An aspartate sits among aromatic side chains on this target, so one small patch offers both a negative charge and flat, greasy rings. The target was hemopexin from the bacterium Microbulbifer sp. THAF38, and the sequence used may be one domain of it. The binder was a 75-residue minibinder made mostly of helices. Structures and outcomes alike were computed, not measured, so every effect on binding described here is a prediction.

Target sequence: MASYASKIRAALKWPNRKIYFFLDDGNYLRYDLEDDRLDSGYPKPINDNTWPGLGAYATEITAAHQWNTFHAYFFLKNQRYIHYSITTDQANSGYPRITDDNTWPGLRAPDYLPG

Starting binder sequence: LTAREIVWVVTKNMPPGTQKKLIAAAEAVPAEVGEDNFDSEEARRMIVEAFAEVLGMSPEELEKLAKELEKKNPR

Predicted complex (target, then binder):
């Protein structure tokens, strides 16, 4: 087994009883919670066929979180984030957006001046 | 299959108009049972019944459909 531990940048528990691990090389893994092991056939590329709307950002994901049954969020390099709809299984239009006090209050460094 | 899994796998595979109806039906369940109870068997039953009604099939047919759709998900 290749060592993936140092390449993992984000993880999401998904409704299908899997954990998806997003790697810094633009690939993802699927871990089966019932079998307690990685599924065969991984890694796979992050692209618009596997994660609609994430393809352009495949190597930029720094964190992920499932907000509820309907919404997930991917955080990206350079203070951006994507609202991903679980129910339509695609990134919502108009994303990525800037992660700031208008969108995620408190996540930007306490710098209230431009720059 | 769990409530969350049924919501995901069924809704993502429907045309936009049907997705809207399914999302509305799914959103009503946490409002009724409480968001902390969405993983309960009660919530699961409510999702199955609500989705079956939207799609015009029996709950048993809905569960079978959900299992088939799960198997065909390449991700």

The aspartate is the target's Asp89, and the rings around it include Trp14, Tyr20 and Trp51. In the starting model, three parts of the binder met the target. Helix 1 laid Trp8 against Trp14, Pro15, Asn16 and Ile86, while Lys12 paired with Asp89 and Glu5 with Arg17. Helix 2 covered Phe70 and Thr87 with mostly small or aliphatic side chains. The last residue of the chain, Arg75, reached into the aromatic patch. Each mutant below was built on the running best, which at first was this starting design.

The first mutant combined E27Q and R75E. Glu27, on helix 2, packed against the target's Phe70. Arg75 packed on Tyr20, Tyr28, Thr50 and Trp51, formed a salt bridge with Asp89, and hydrogen-bonded through its side chain to the backbone of Thr50. Its own backbone also bonded to Tyr20 and Arg30. The pair was a poorer predicted binder, and the running best stayed as it was. The mutant's modelled pose was too uncertain to read new contacts from. A likely reason is that a glutamate at 75 would put negative charge near Asp89, though the E27Q swap was not tested apart from it.

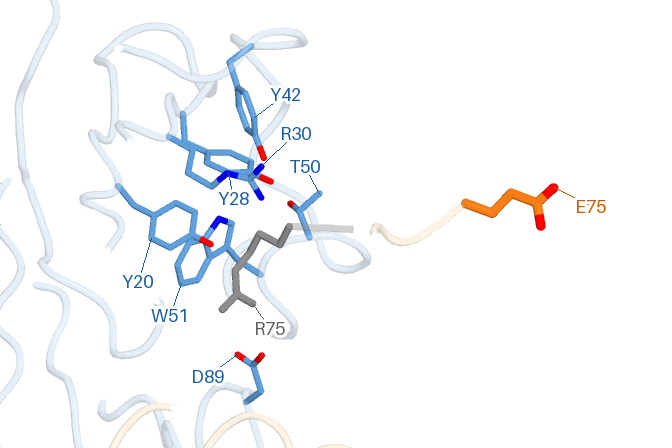
R75E, with the old side chain in gray, the new one in orange and the target's residues, including Tyr20, Trp51 and Asp89, in blue; the variant is laid onto the earlier design's pose. The close-ups each come from a single predicted structure, whose polar contacts are dashed; only those that persist from model to model count as bonds in the text.

The next mutant carried E5D and R75K. Glu5, on helix 1, formed a salt bridge with the target's Arg17, and Arg75 held the contacts just described. Predicted affinity fell, so neither swap was kept. No reliable contacts could be assigned to Asp5 or Lys75. Both swaps preserved charge, so charge alone probably does not satisfy these positions: aspartate is shorter than glutamate, and lysine lacks arginine's flat, many-armed polar group. Which swap cost more is unknown.

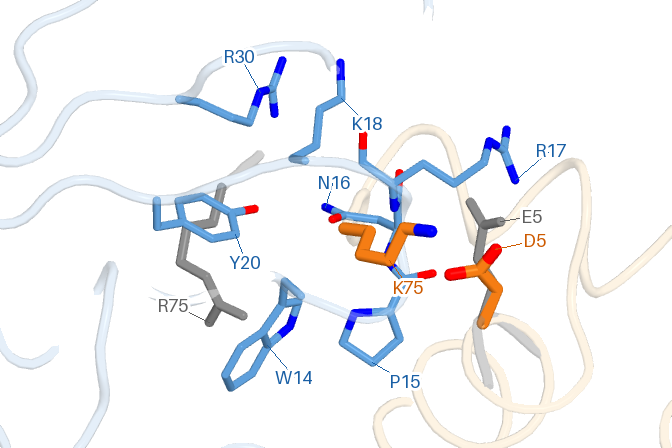
R75K and E5D, laid onto the earlier design's pose, with target residues including Trp14, Arg17, Tyr20 and Arg30.

L1F and E5D were then made together. Leu1, at the start of the chain, came only marginally near the target's Arg17, while Glu5 made its salt bridge to that same arginine. The mutant came out behind in the prediction, and the running best was unchanged. Its pose was again too unsure to show what Phe1 or Asp5 touched. The shorter acid may have reached Arg17 less well, but the new phenylalanine could equally have contributed to the loss.

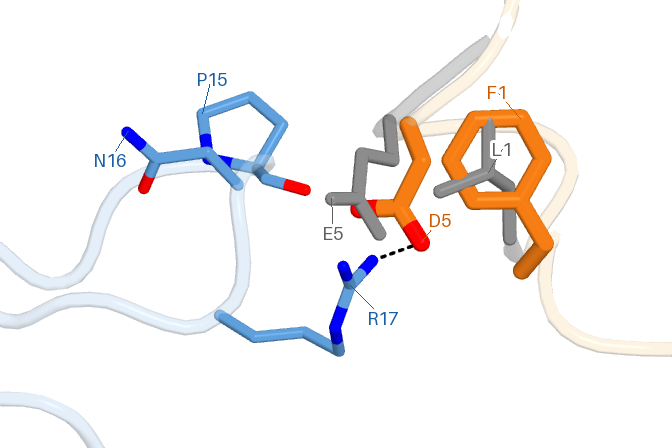
E5D and L1F, with the target's Pro15, Asn16 and Arg17.

L1A came paired with K12Q. Leu1 had only that marginal approach to Arg17. Lys12, on helix 1, packed on Asp89 and formed a salt bridge with it, and its backbone hydrogen-bonded to the backbone of Thr87. The double swap was predicted to be deleterious and was dropped. The model gave no dependable contacts for either new residue. Glutamine is polar but uncharged, so it could not have kept the salt bridge to Asp89, which plausibly explains part of the fall.

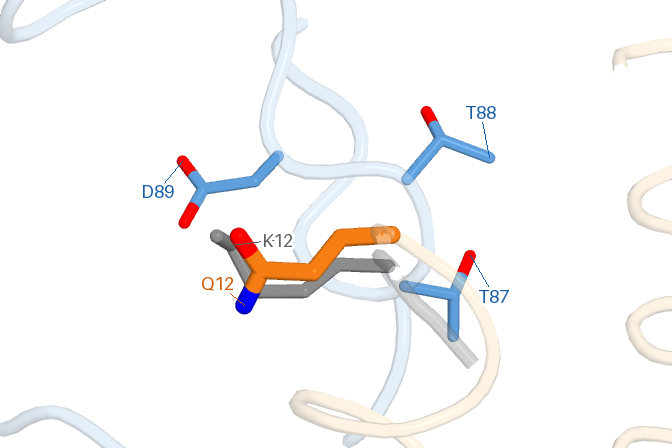
K12Q, with the target's Thr87, Thr88 and Asp89.

R75L was tested alone, at the position where arginine packed on the aromatic patch and paired with Asp89. It was predicted to diminish binding, and Arg75 stayed in the running best. The pose of Leu75 could not be trusted in detail. Leucine offers a greasy surface but no polar group for Asp89 or the Thr50 backbone, so greasiness by itself was probably not enough here.

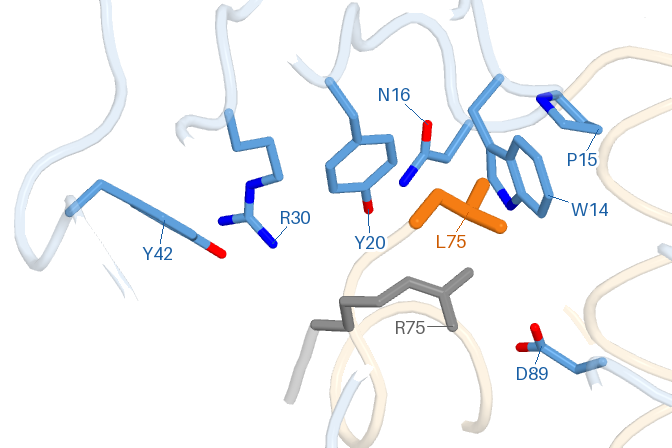
R75L, laid onto the earlier design's pose, with target residues including Trp14, Tyr20, Arg30 and Asp89.

T18I and E27K changed two residues of helix 2. Thr18 had no steady contact with the target, while Glu27 packed against Phe70. Together they made a poorer predicted binder, and both were set aside. The modelled interface was too uncertain to say where either new side chain went. The old contacts do not explain this result, and the two swaps cannot be judged separately.

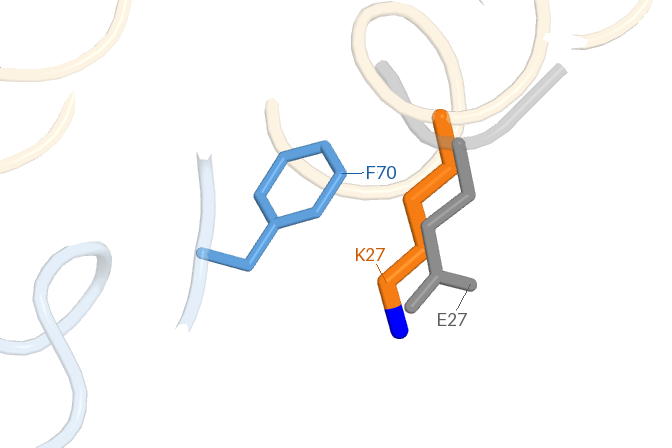
E27K, with the target's Phe70.

V7L and R75H came next. Val7, on helix 1, packed on the target's Thr69, and Arg75 held its contacts with the aromatic patch and Asp89. Predicted affinity rose, and the mutant became the running best. Leu7 now packed on Phe70 and Thr87. His75 packed on Trp14, Tyr20, Trp51 and Asp89, its side chain hydrogen-bonded to Asp89 and to the backbone of Thr50, and its backbone bonded to Tyr28 and Tyr42. Lys12 lost its salt bridge with Asp89 but still packed there. Histidine is both aromatic and polar, which probably suits a patch of rings around an acid; the larger leucine may also have helped, and this pair alone could not divide the credit.

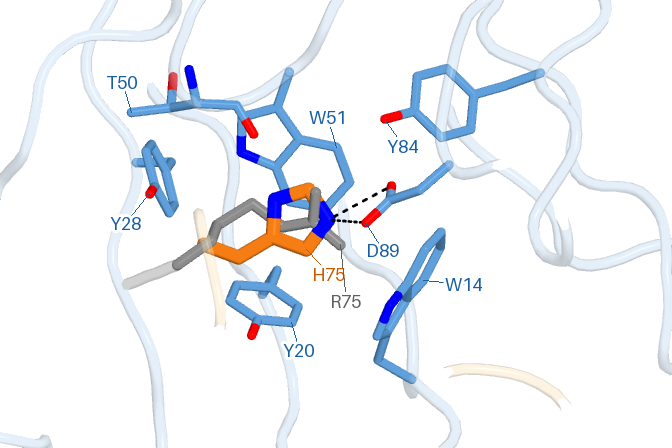
R75H, with target residues including Trp14, Tyr20, Trp51 and Asp89.

N73S altered the loop just before the end of the chain. Asn73 made only slight approaches to the target's Asn16, Tyr20 and Arg30. The mutant came out behind in the prediction, so Asn73 remained. Ser73 kept just a faint approach to Tyr20. Nearby, His75 gained packing on Tyr28 and hydrogen bonds to Tyr20, but lost its bond to the Thr50 backbone, its backbone bond to Tyr42 and its packing on Asp89. Serine is smaller than asparagine, and the shift at His75 may account for the loss.

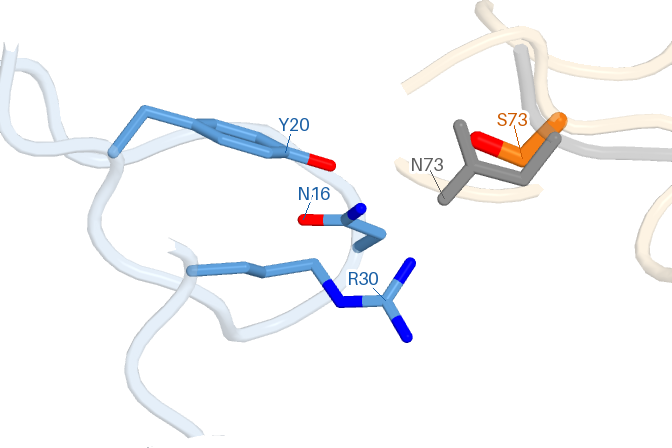
N73S, with the target's Asn16, Tyr20 and Arg30.

W8I replaced the large aromatic residue on helix 1. Trp8 packed on Trp14, Pro15 and Asn16 and hydrogen-bonded to Asp89. The swap was predicted to be deleterious and was not carried forward. Ile8 touched only Pro15 and Ile86. Lys12 regained its salt bridge with Asp89, and Arg4 packed on Thr69, yet these gains evidently did not compensate. Isoleucine is smaller and has no polar group in its side chain, so it could replace neither the broad packing nor the bond to Asp89.

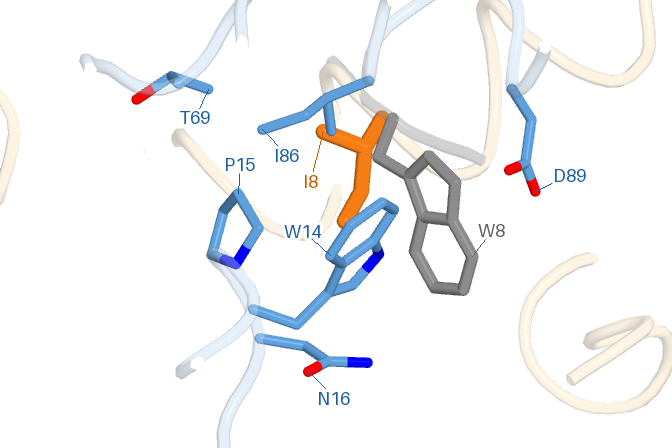
W8I, with target residues including Trp14, Pro15, Ile86 and Asp89.

K12E reversed the charge at a helix 1 position. In the running best, Lys12 packed on Thr88 and Asp89, and its backbone bonded to that of Thr87. Predicted affinity fell by a wide margin, and Lys12 was retained. The pose became too doubtful to list contacts for Glu12. The likely reason is simple: two negative charges, Glu12 and Asp89, would repel each other.

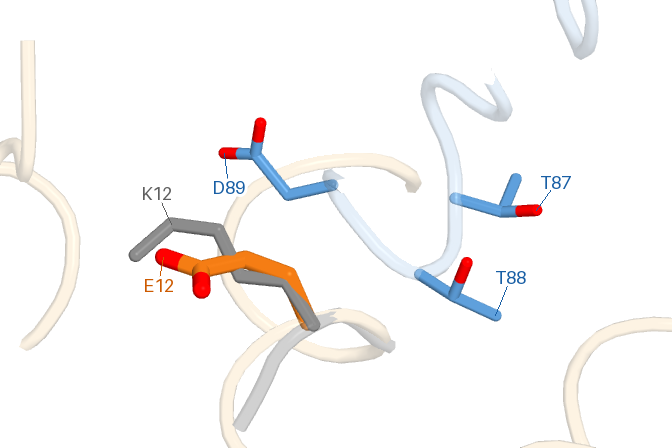
K12E, with the target's Thr87, Thr88 and Asp89.

P30H changed a residue of helix 2 that packed on the target's Phe70. It was a better predicted binder, and His30 joined the running best. The new side chain still packed on Phe70, so the list of contacts barely explains the gain. One possibility is that histidine's aromatic ring suits the phenylalanine ring better than proline does.

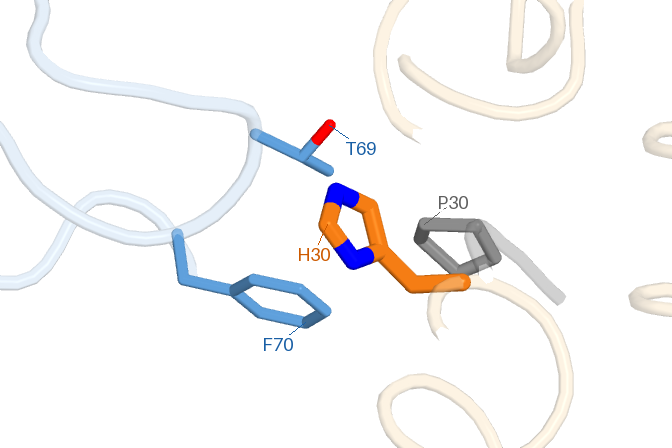
P30H, with the target's Thr69 and Phe70.

E35L replaced an acidic loop residue. Glu35 packed on the target's Asn68, and its side chain hydrogen-bonded to both the backbone and the side chain of Thr69. The mutant was predicted to diminish binding, so Glu35 stayed. Leu35 had no lasting contact with the target, although His30 picked up a hydrogen bond to Thr69. Leucine's side chain cannot form hydrogen bonds, which fits the loss at this polar spot.

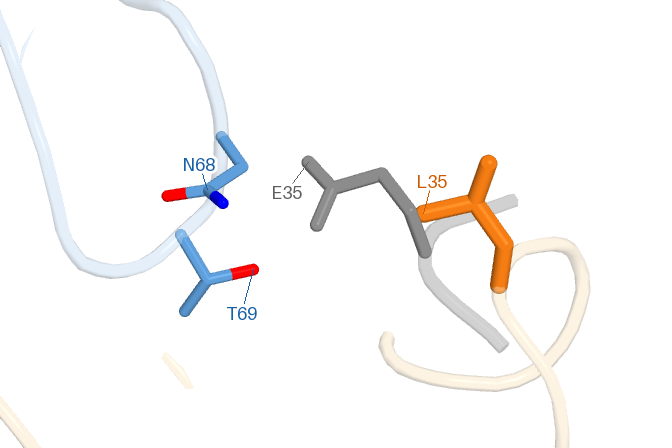
E35L, with the target's Asn68 and Thr69.

L7F enlarged the residue on helix 1 that packed on Phe70 and Thr87. Predicted binding dropped sharply, and Leu7 was kept. No trustworthy pose emerged for Phe7. Since phenylalanine is also greasy, the trouble was more likely its larger, rigid ring than its polarity.

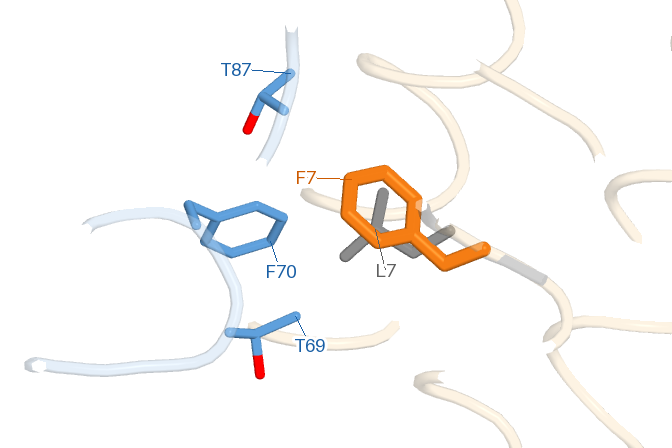
L7F, with the target's Thr69, Phe70 and Thr87.

V9A and P15S were made together, at the binder's Val9 on helix 1 and its Pro15 in the loop that follows. Neither residue had a steady contact with the target. The pair was predicted to boost binding and became the running best. Ala9 and Ser15 touched nothing on the target either. Elsewhere, Glu5 gained packing on the target's Pro15, Glu70 formed a salt bridge with Arg17, and Asn73 hydrogen-bonded to Tyr20. Any benefit was therefore probably indirect, and the contacts do not show how it arose or which swap mattered.

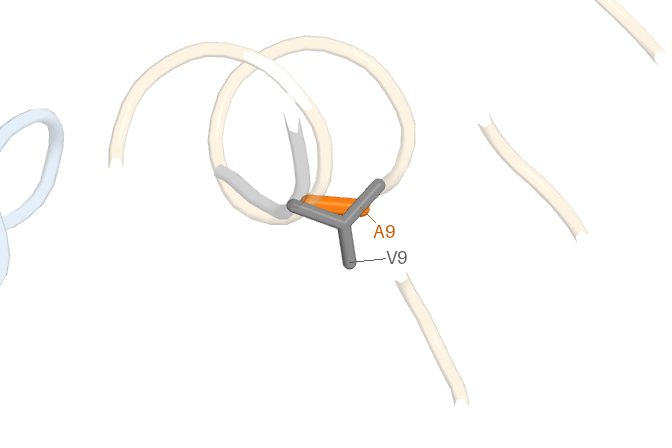
V9A, with no target residue close enough to be drawn.

H75R put arginine back at the end of the chain. His75 packed on Trp14, Tyr20, Trp51 and Asp89, with hydrogen bonds to Asp89 and the Thr50 backbone from its side chain, and to Tyr28 and Tyr42 from its backbone. The mutant was a far poorer predicted binder, and His75 remained. Arg75 recovered the salt bridge with Asp89 and packed on Tyr28, Thr50 and Trp51, but no longer on Trp14 or Tyr20. On helix 1, Trp8 lost its bond to Asp89, Thr11 its packing on Thr87, and Lys12 its backbone bond there. Arginine's larger, non-aromatic side chain probably fitted less well beside helix 1 in this version of the binder.

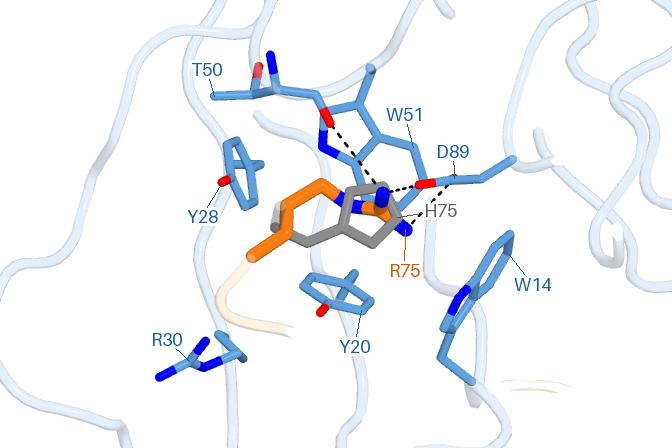
H75R, with target residues including Trp14, Tyr20, Trp51 and Asp89.

A26W placed a bulky ring on helix 2, where Ala26 packed against Phe70. It was predicted to be strongly deleterious, and the alanine stayed. The model offered no dependable position for Trp26. Tryptophan is far larger than alanine, so crowding is the likeliest explanation, even with an aromatic partner in reach.

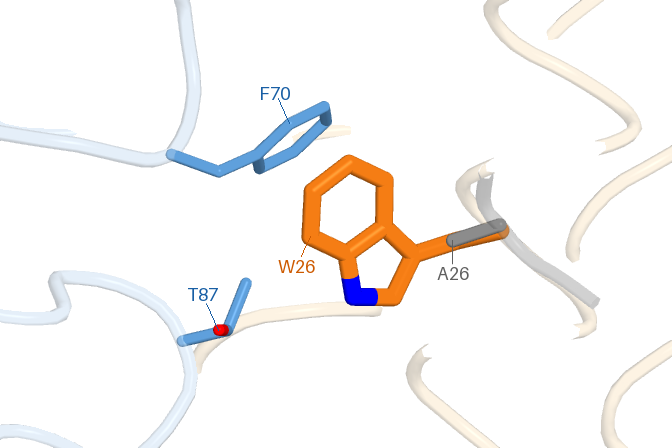
A26W, with the target's Phe70 and Thr87.

That left the mutant with V9A and P15S as the overall best. It also carried V7L, R75H and P30H, and was predicted to bind far better than the starting design.

Final binder sequence: LTAREILWAVTKNMSPGTQKKLIAAAEAVHAEVGEDNFDSEEARRMIVEAFAEVLGMSPEELEKLAKELEKKNPH

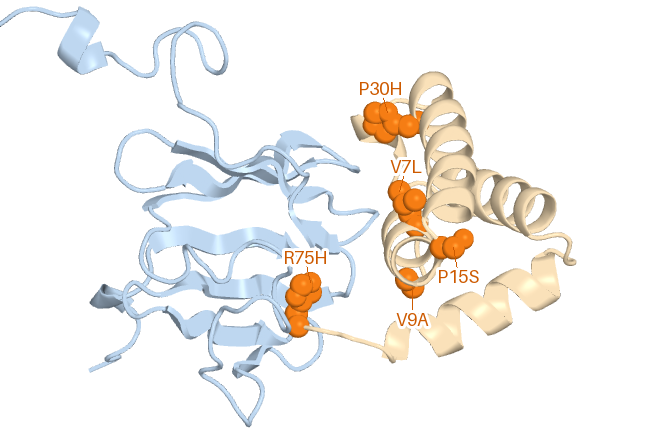
The whole final complex, with the target in pale blue, the binder in pale orange, and the side chains that differ from the start as orange spheres.

Taken together, the predictions favored a binder that answers the acid and the rings at once. At position 75, facing Asp89, Trp14, Tyr20 and Trp51, they favored histidine, a side chain both polar and aromatic. Arginine served in the starting design but fell far behind histidine in the later one. Leucine lost when tested alone, and glutamate and lysine lost in company with other swaps.

Helix 1 carried much of the remaining interface. Position 8 favored a large aromatic residue able to hydrogen-bond, as tryptophan did with Asp89. Position 12 favored positive charge: glutamate there was strongly disfavored, and glutamine lost as part of a pair. Position 7 favored leucine over phenylalanine, while leucine's advantage over valine was never separated from R75H. Glutamate at position 5 looked suited to the target's Arg17, but aspartate was tried only alongside other changes.

Around Phe70, the predictions favored keeping position 26 small and placing histidine at 30. Position 27 is less clear, because both of its swaps came in losing pairs. Glutamate at 35 suited the polar edge at Asn68 and Thr69, and asparagine at 73 was favored over serine. What to avoid follows from these cases: negative charge facing Asp89, purely greasy side chains where the target offers hydrogen bonds, and extra bulk where helices 1 and 2 meet Phe70. The gain from V9A and P15S is a reminder that residues away from the interface can matter too, even when the contacts do not say why.